# A nanobody and a pentapeptide repeat protein

The target, a pentapeptide repeat-containing protein from Hyphomicrobiales, has this sequence: MTQAARGETRREFRIDLSGTFIRRTDLSNADLEGADLRGADCAFVNFRGANLRDAMLDGTNLKGADLTGVRNLTRAQIARAIIDDQTILPSALAE

The binder, a nanobody of 122 residues, starts as: DVQLVESGGGSVQAGGSLRLSCAASGRISDFKTMAWFRQAPGKEREFVVAIKISDSSTSYADSVKGRFTISVDNAKDTVYLQMNSLKPEDTAVYYCAAFRRPDREPEENEYWGLGTQVTVSS

Predicted starting complex, target first:
């Protein structure tokens, strides 16, 4: 069964930033729903208020990133990423 | 070594339009993603829009959705940003960026232009 058989679903992801080097960039309030960020270097990126619903974060470098107020991010997504003591998690996931 | 040169910036009244160009010194088909970012004085560089070169899929910042459109001319190795319904909040230096597939050194996977100024007066 293919994805196309499930209806009028748009493309699986809106943008491919996988493996890119975008350290220290402001992605605040960006619509990153379904974005492919696997393996991207997002160290010290500002994600404040960004929409990360269904974004692929496998191996994403989020060391030092600011995820304050990020929308629709799940614990399962963040568990696939690389974080450190400087990563700021949204309050719902700070535990 | 690829260079990105932005042009098309300028001053415009609120509600007006501008079209930015980003000419690459190499083939844009060698990149997986091209994007526009902007930076206003005293702020970090902000994401505006990105396009996946292979299939033209796009992602926009919420603040520009419906007003800005990215497009690509592969024959000219140029990416465009059509900016309509401009607001004073859009005032910034606009930067073009290009990202390769990540396979080697980070400094060979990403390129940035020097930017073009856009000023929107009320």
């Amino acid at each position: 069964m293919t994805q196309a058989a499930r209806g009028e679903t748009r493309r699986e992801f809106r943008i491919d930033l996988s493996g890119t080097f975008i350290r220290r960039t402001d992605l605040s309030n960006a619509d990153l729903e379904g974005a492919d960020l696997r393996g991207a270097d997002c160290a010290f990126v500002n994600f404040r208020g960004a929409n990360l619903r269904d974004a692929m974060l496998d191996g994403t470098n989020l060391k030092g990133a600011d995820l304050t107020g990020v929308r629709n991010l799940t614990r399962a997504q963040i568990a696939r990423a690389i974080i450190d003591d400087q990563t700021i998690l949204p309050s719902a996931l700070a535990e | 070594d690829v260079q990105l040169v932005e042009s098309g910036g300028g001053s415009v009244q609120a509600g007006g339009s501008l079209r930015l160009s980003c000419a690459a010194s190499g083939r844009i088909s060698d990149f997986k993603t091209m994007a526009w970012f902007r930076q206003a004085p005293g702020k970090e560089r902000e994401f505006v829009v990105a396009i996946k070169i292979s299939d033209s899929s796009t992602s926009y910042a919420d603040s520009v959705k419906g007003r800005f459109t990215i497009s690509v001319d592969n024959a000219k190795d140029t990416v465009y940003l059509q900016m309509n319904s401009l607001k004073p909040e859009d005032t910034a230096v606009y930067y073009c960026a290009a990202f390769r597939r990540p396979d080697r050194e980070p400094e060979e996977n990403e390129y940035w232009g020097l930017g073009t100024q856009v000023t929107v007066s009320s």

The site lies in the target's loops, mainly from Glu12 to Leu32, with Arg71 joining in. The nanobody meets it with framework residues and its three variable loops, CDR1, CDR2 and CDR3. Numbering runs sequentially along each chain and follows no antibody scheme.

All structures and binding outcomes here are predictions from computer models, not measurements. Each variant is built on the current lead, the best design up to that point, and compared with it.

## Where CDR2 and CDR3 meet the target

Is the variant with aspartate in place of the binder's Ser59 predicted to be the better binder? No, it is predicted to be worse. In CDR2, Ser59 rests against the target's Ile15 and hydrogen-bonds to the backbone of its Asp31. The variant cannot be placed reliably, so its contacts are unknown, but a negative charge is plausibly unwelcome between a hydrophobic side chain and another acid. The starting design remains the lead.

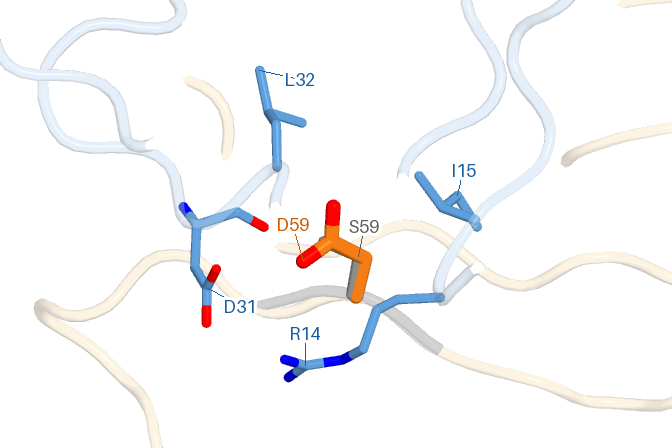
Aspartate in place of Ser59 is laid onto the earlier design's pose near the target's Ile15 and Asp31, with the old side chain gray, the new one orange and the target's residues blue. These views use one predicted model apiece and draw its polar contacts as dashes; the text counts only contacts that most of the models share.

Good or bad for predicted binding: glutamine in place of the binder's Glu110? Good, by a large margin. The CDR3 glutamate only grazes the target's Phe21, whereas glutamine lies against it and hydrogen-bonds to its backbone. The two side chains are nearly the same size, but the neutral amide can donate a hydrogen bond and is easier to bury beside an aromatic ring, which probably explains the gain. This variant becomes the current lead.

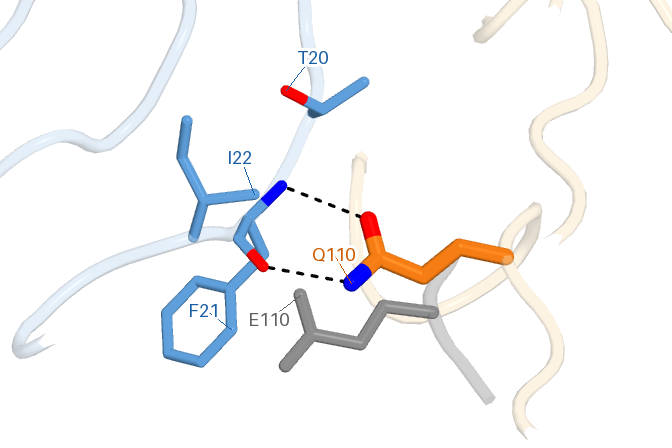
Glutamine in place of Glu110 is shown with the target's Thr20, Phe21 and Ile22.

Do alanine in place of the binder's Ser59 and tyrosine in place of its Phe99 bring about stronger predicted binding? No, modelled binding weakens sharply. Alanine still touches the target's Ile15 but gives up the hydrogen bond to Asp31. In CDR3, Phe99 contacts the target's Leu17 and Thr20, while tyrosine keeps only Thr20. The binder's Asp62 also loses a backbone hydrogen bond to the target's Asn29. This variant alone cannot tell which change is responsible, and the lead stands.

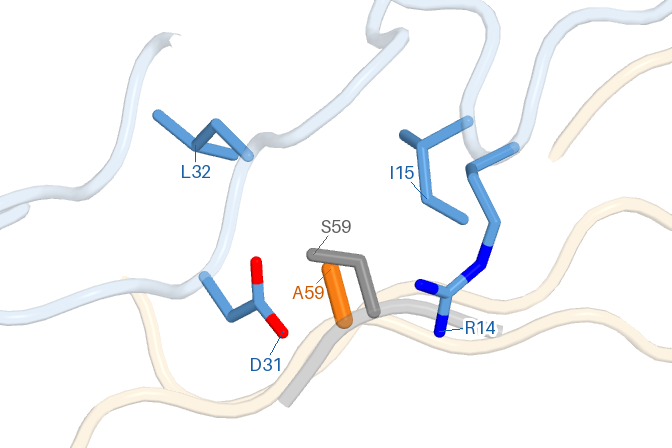
Alanine in place of Ser59 appears beside the target's Arg14, Ile15, Asp31 and Leu32.

## Around the target's Ile15 and Asp16

Would tyrosine in place of the binder's Lys32 be expected to make binding worse or better? Much worse. This CDR1 lysine lies along the target's Asp16, forms a salt bridge with it, and hydrogen-bonds to both the side chain and backbone of the target's Ser18. With tyrosine, no dependable pose emerges. A rigid, neutral ring cannot form the salt bridge and is unlikely to serve all those partners as a flexible amine does. Lys32 stays.

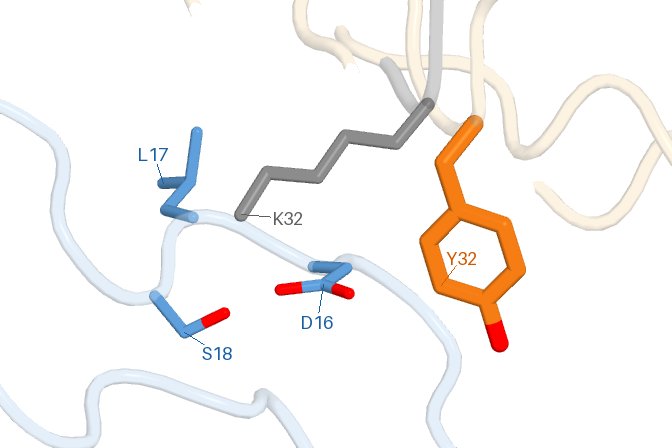
Tyrosine in place of Lys32 is drawn with the target's Asp16, Leu17 and Ser18.

Tighter or looser modelled binding with only alanine in place of the binder's Ser59? Tighter. Alanine keeps the contact with the target's Ile15 and drops the hydrogen bond to the backbone of Asp31, so a small nonpolar group seems to be worth more here than that bond. The result also points to Tyr99, alone or in combination, as the trouble in the earlier pair. Ala59 joins Gln110 in the current lead.

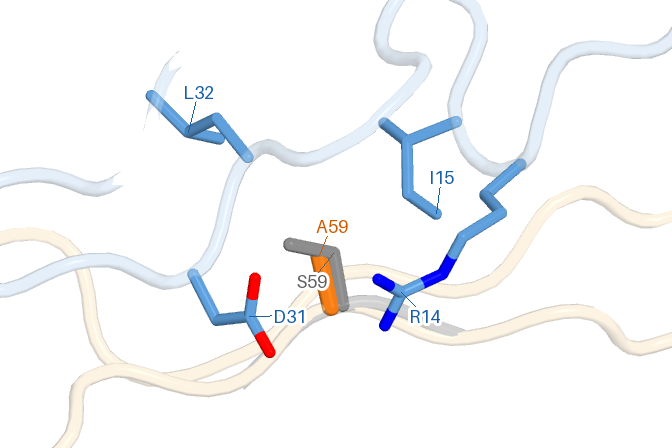
Alanine in place of Ser59 is shown near the target's Ile15, Asp31 and Leu32.

Does tryptophan in place of the binder's Ala59 reduce predicted affinity? Yes, it reduces it greatly. Alanine fits against the target's Ile15, but the tryptophan variant has no trustworthy pose. The likeliest reading is that the large double ring has no room where the two proteins sit so close together. Ala59 is kept.

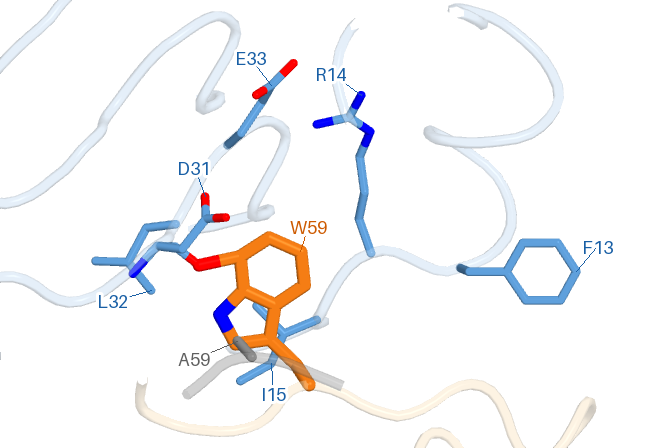
Tryptophan in place of Ala59 is drawn among the target's Phe13, Ile15, Asp31 and Leu32.

Is the variant with glycine in place of the binder's Asp103 predicted to bind better? No, the two are predicted to be comparable. Neither residue makes a lasting target contact from this part of CDR3. Elsewhere, the binder's Asp62 comes near the like-charged target Asp31, and the binder's Thr58 loses a backbone hydrogen bond to the target's Arg14, with no clear net effect. The change is not carried forward.

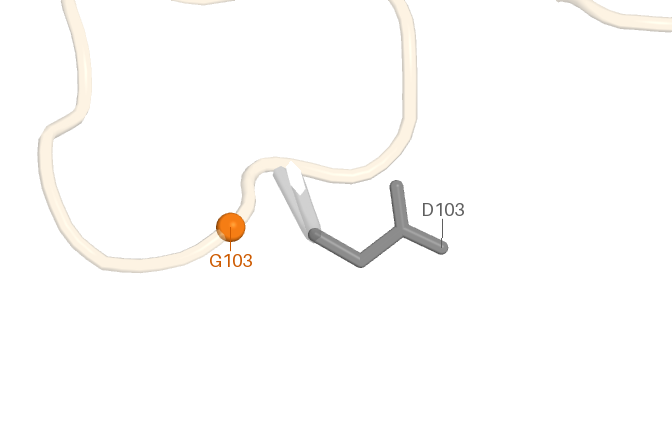
Glycine in place of Asp103 is shown with no target residue close enough to draw.

Good or bad for modelled binding: leucine in place of the binder's Ala59? Very bad. Leucine contacts the target's Leu32 instead of Ile15, and the nanobody shifts position. The binder's Tyr60 and Asp62 lose their backbone hydrogen bonds to the target's Asp31 and Asn29, and the binder's Glu46 parts from the target's Asp26. The extra bulk apparently pries neighbouring backbones apart, so being hydrophobic is not enough. The lead keeps alanine.

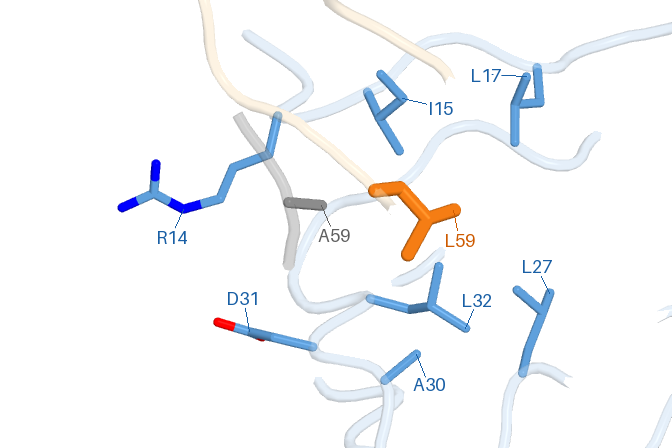
Leucine in place of Ala59 appears with target residues including Ile15, Leu27, Asp31 and Leu32.

Does aspartate in place of the binder's Thr33 bring about stronger binding in the model? No, predicted binding weakens greatly. Thr33, in CDR1, hydrogen-bonds to the backbone of the target's Asp16. Aspartate keeps that bond and adds contact with Ile15 and Asp16, but it sets one negative charge beside another. The binder's Ser57 also loses its hydrogen bond to the backbone of the target's Arg14. Repulsion probably outweighs the added contact, and Thr33 stays.

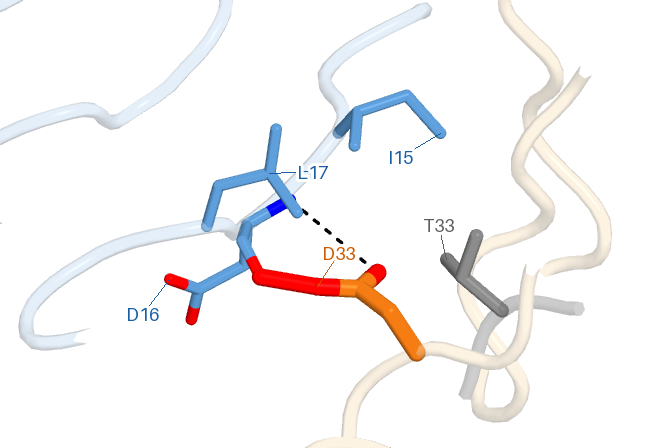
Aspartate in place of Thr33 is shown beside the target's Ile15, Asp16 and Leu17.

## The stretch from Phe13 to Phe21

Would proline in place of the binder's Ser57, together with tyrosine in place of its Phe99, be expected to make binding worse or better? Worse. Ser57, in CDR2, touches the target's Arg14 and hydrogen-bonds to its backbone. Proline touches Phe13 and Arg14 but has no hydrogen to donate, and Tyr99 again lacks the contact with the target's Leu17.

Nearby, the binder's Lys52 gains contact with the target's Asp16 but loses a hydrogen bond to the backbone of Phe13. The binder's Thr58 loses its bond to the target's Arg14, and the binder's Lys65 no longer rests against the target's Asp31. Either change could be to blame, and neither is kept.

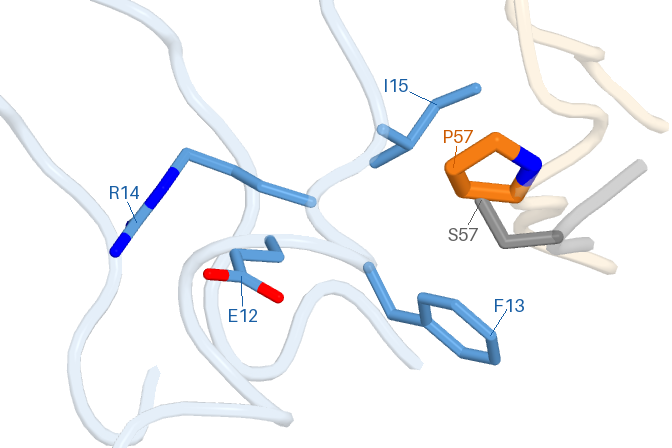
Proline in place of Ser57 is drawn with the target's Glu12, Phe13, Arg14 and Ile15.

Tighter or looser predicted binding with threonine in place of the binder's Ile28 and glycine in place of its Ser56? Tighter. Neither position, the first in CDR1 and the second in CDR2, holds a steady target contact before or after, so the contacts do not explain the gain. An effect on loop shape is possible, but neither change can be credited separately. Both enter the current lead.

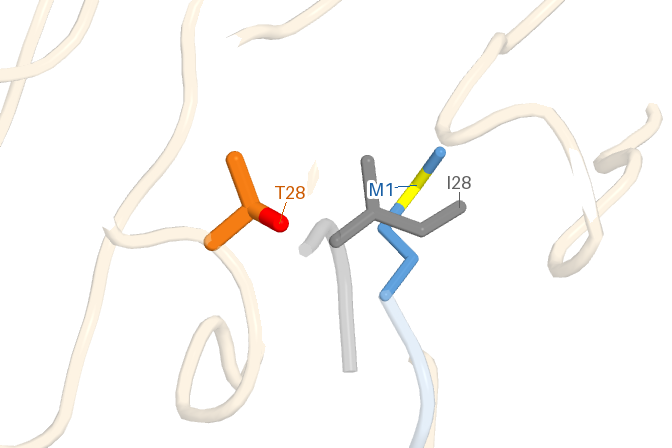
Threonine in place of Ile28 is shown near the target's Met1, with the old binder laid onto the new pose.

Does arginine in place of the binder's Gln110 reduce the computed affinity? Yes, by a large amount. Arginine, like glutamine, lies against the target's Phe21 and hydrogen-bonds to its backbone. However, the pose moves, and the binder's Glu46 is no longer close to the target's Asp26. The local contacts do not account for the loss, though glutamine's advantage over both glutamate and arginine suggests a preference for a neutral side chain of moderate length. Gln110 stays.

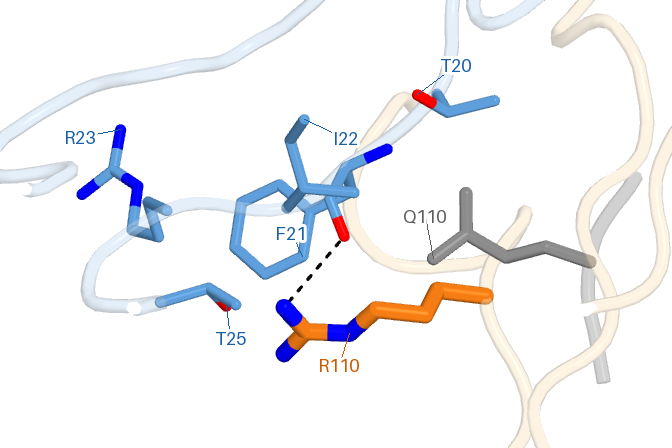
Arginine in place of Gln110 appears with the target's Thr20, Phe21, Ile22, Arg23 and Thr25.

Is the variant with arginine in place of the binder's Lys52 predicted to be the better binder? No, it is predicted to be worse. In the current lead, this CDR2 lysine only brushes the target's Phe13, Arg14 and Ile15. Arginine brings its positive charge close to that of Arg14, and the pose shifts. The bulkier charged group may be harder to accommodate here, with repulsion perhaps contributing. Lys52 is retained.

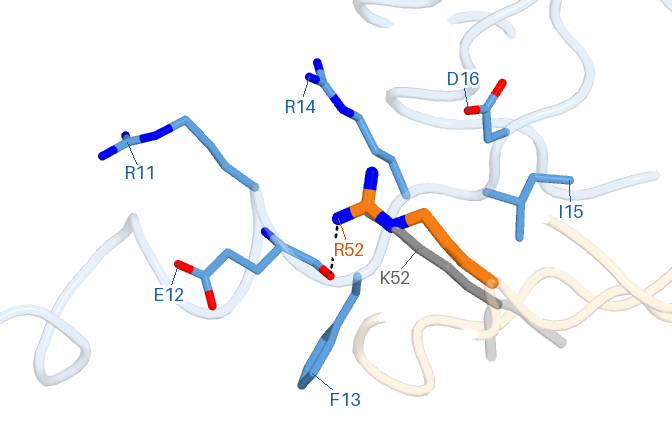
Arginine in place of Lys52 is drawn along the target's stretch from Arg11 to Asp16.

Good or bad for predicted binding: glutamate in place of the binder's Ala50? Bad, and markedly so. Ala50, in CDR2, sits against the target's Ile15, and the model finds no convincing placement for the variant. Glutamate would probably force a longer, charged side chain into a snug hydrophobic contact, not far from the target's acidic Asp16. The lead is unchanged.

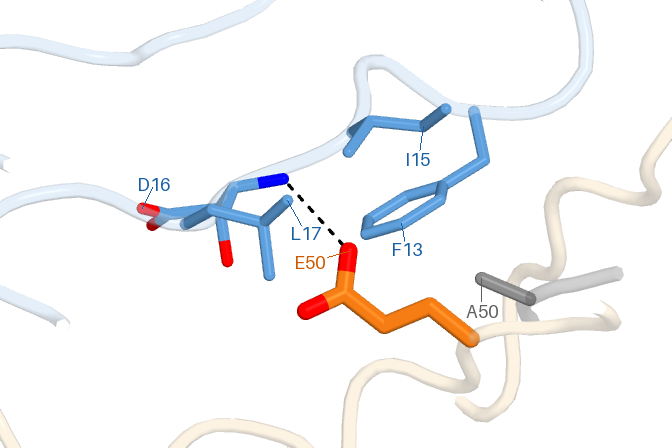
Glutamate in place of Ala50 is shown with the target's Phe13, Ile15, Asp16 and Leu17.

Do arginine in place of the binder's Lys52 and lysine in place of its Ser57 bring about stronger modelled binding? No, it is predicted to weaken. Where Lys52 makes only glancing contacts, Arg52 this time hydrogen-bonds to the backbone of the target's Phe13. Lys57 touches the target's Arg14, as serine does. Arg52 is unfavorable on its own and the pair is too, despite the new bond, but the contacts leave the cause and the share of Lys57 unclear. Neither change is kept.

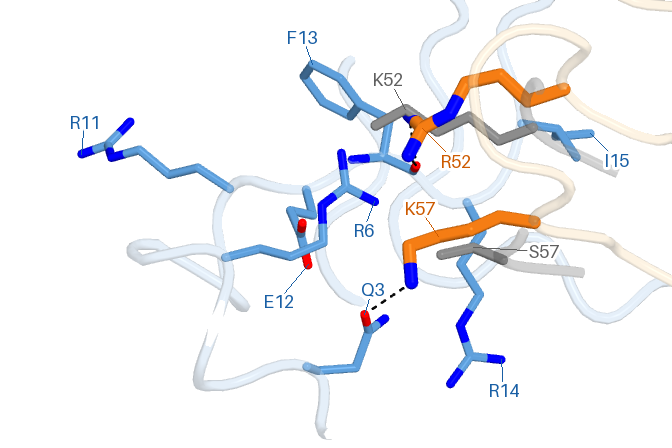
Lysine in place of Ser57 and arginine in place of Lys52 appear with target residues including Glu12, Phe13 and Arg14.

## The middle of CDR3 and the contacts from CDR1 and CDR2

Would glycine in place of the binder's Asp103 and asparagine in place of its Glu105 be expected to make binding worse or better? Better. Neither CDR3 position has a persistent target contact in either design, so direct contacts offer no explanation. The pair removes two negative charges, which might help against a site with several acidic residues. Gly103 alone makes little difference on an earlier lead, hinting at Asn105 or the combination, but Asn105 is not tested separately. Both changes go into the current lead.

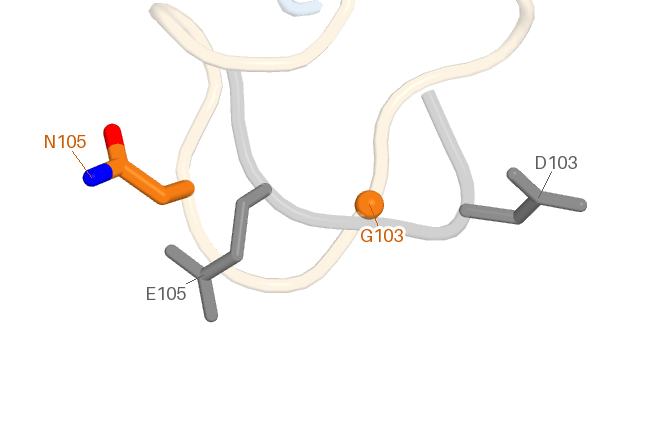
Glycine in place of Asp103 and asparagine in place of Glu105 are shown with no target residue near enough to draw.

Tighter or looser predicted binding with aspartate in place of the binder's Thr33, now on this lead? Much looser. Threonine's hydrogen bond to the backbone of the target's Asp16 disappears, and aspartate presses against that residue with a like charge. The binder's Lys52 loses contact with Asp16, while its Phe99 gains contact with the target's Leu17. The two Asp33 variants differ over the hydrogen bond but share the pairing of two acids, which supports repulsion as the cause. Thr33 remains.

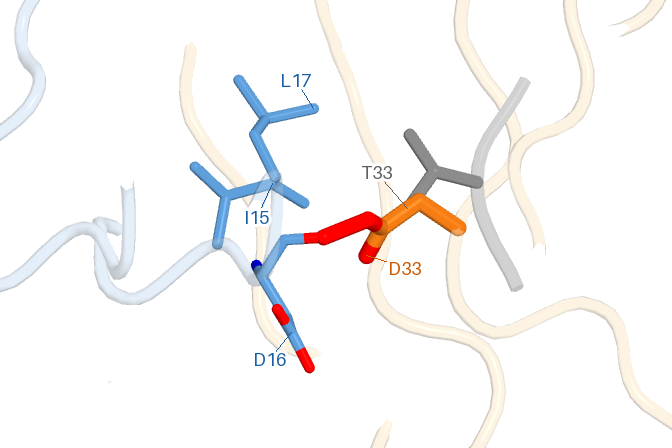
Aspartate in place of Thr33 is drawn next to the target's Ile15, Asp16 and Leu17.

Does valine in place of the binder's Pro106 reduce predicted affinity? No, it leaves it about as it is. The CDR3 proline has no regular contact with the target, while valine reaches Phe21. That hydrophobic contact brings no clear benefit, perhaps because it is small or is offset by losing proline's rigidity. The lead keeps Pro106.

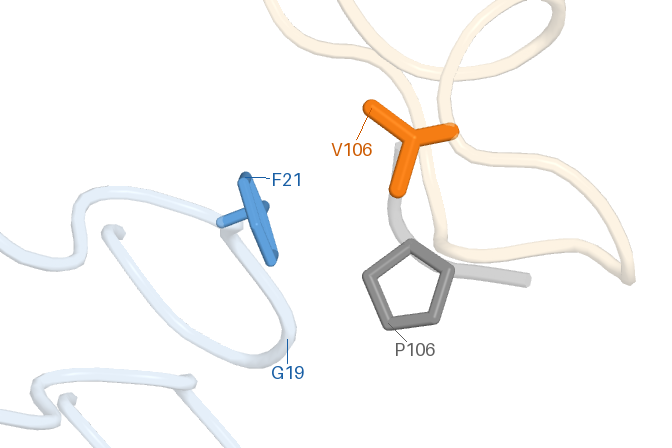
Valine in place of Pro106 is shown with the target's Gly19 and Phe21.

Is the variant with leucine in place of the binder's Thr58 and valine in place of its Ala59 predicted to bind better? No, it is predicted to be far worse. Position 58 only skims the target's Ile15 either way, and valine touches Ile15 as alanine does. Yet the pose shifts, the binder's Phe47 leaves the target's Ala30, and the binder's Tyr60 and Asp62 lose their backbone bonds to the target's Asp31 and Asn29. The same bonds break with Leu59, which suggests crowding at position 59, although Leu58 cannot be ruled out. Both changes are dropped.

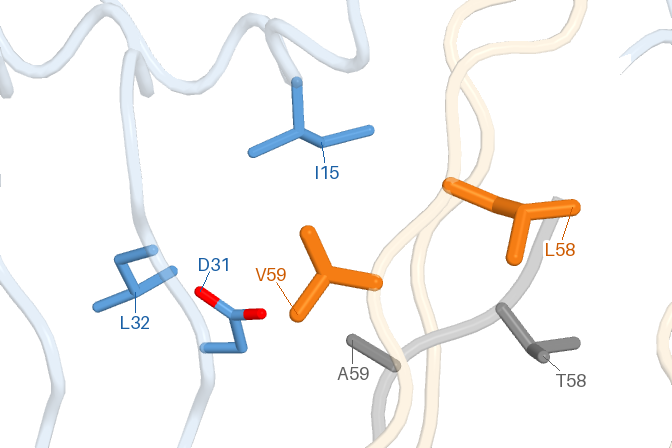
Valine in place of Ala59 and leucine in place of Thr58 appear with the target's Ile15, Asp31 and Leu32.

## The whole interface

The best design overall carries Thr28, Gly56, Ala59, Gly103, Asn105 and Gln110. It is predicted to bind far better than the starting design, and its interface is modelled with confidence.

Its sequence is: DVQLVESGGGSVQAGGSLRLSCAASGRTSDFKTMAWFRQAPGKEREFVVAIKISDGSTAYADSVKGRFTISVDNAKDTVYLQMNSLKPEDTAVYYCAAFRRPGRNPEENQYWGLGTQVTVSS

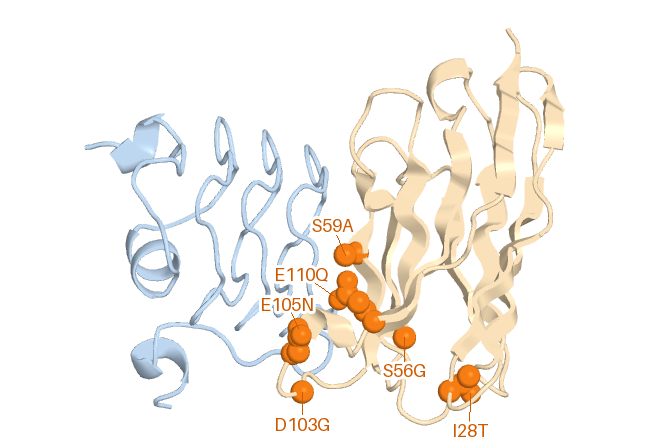
The whole final complex is shown with the target pale blue, the binder pale orange and the side chains that differ from the start as orange spheres.

The predictions favor small, uncharged side chains against the target's Ile15, with alanine at binder positions 50 and 59. At the target's Asp16 and Ser18, they favor the binder's Lys32 for its salt bridge and hydrogen bonds, with neutral Thr33 beside it. At the target's Phe21, they favor the neutral amide of Gln110. The binder's Phe99 lies against the target's Thr20 and Ile22, and both variants with tyrosine there fare worse.

The framework supplies much of the remaining modelled interface, although no variant changes these residues. The binder's Arg45, Phe47, Tyr60 and Asp62 form backbone hydrogen bonds with the target's Asp26, Asn29 and Asp31. Salt bridges join the binder's Asp62 to the target's Arg71 and the binder's Lys65 to the target's Asp31.

On the binder, the predictions argue against acids at positions 33, 50 and 59, tyrosine at 32, arginine at 52 and either charge at 110. They also disfavor bulk at 59, which appears to disturb the neighbouring backbone bonds. What they favor is a close fit that preserves those bonds and keeps like charge away from the target's Asp16.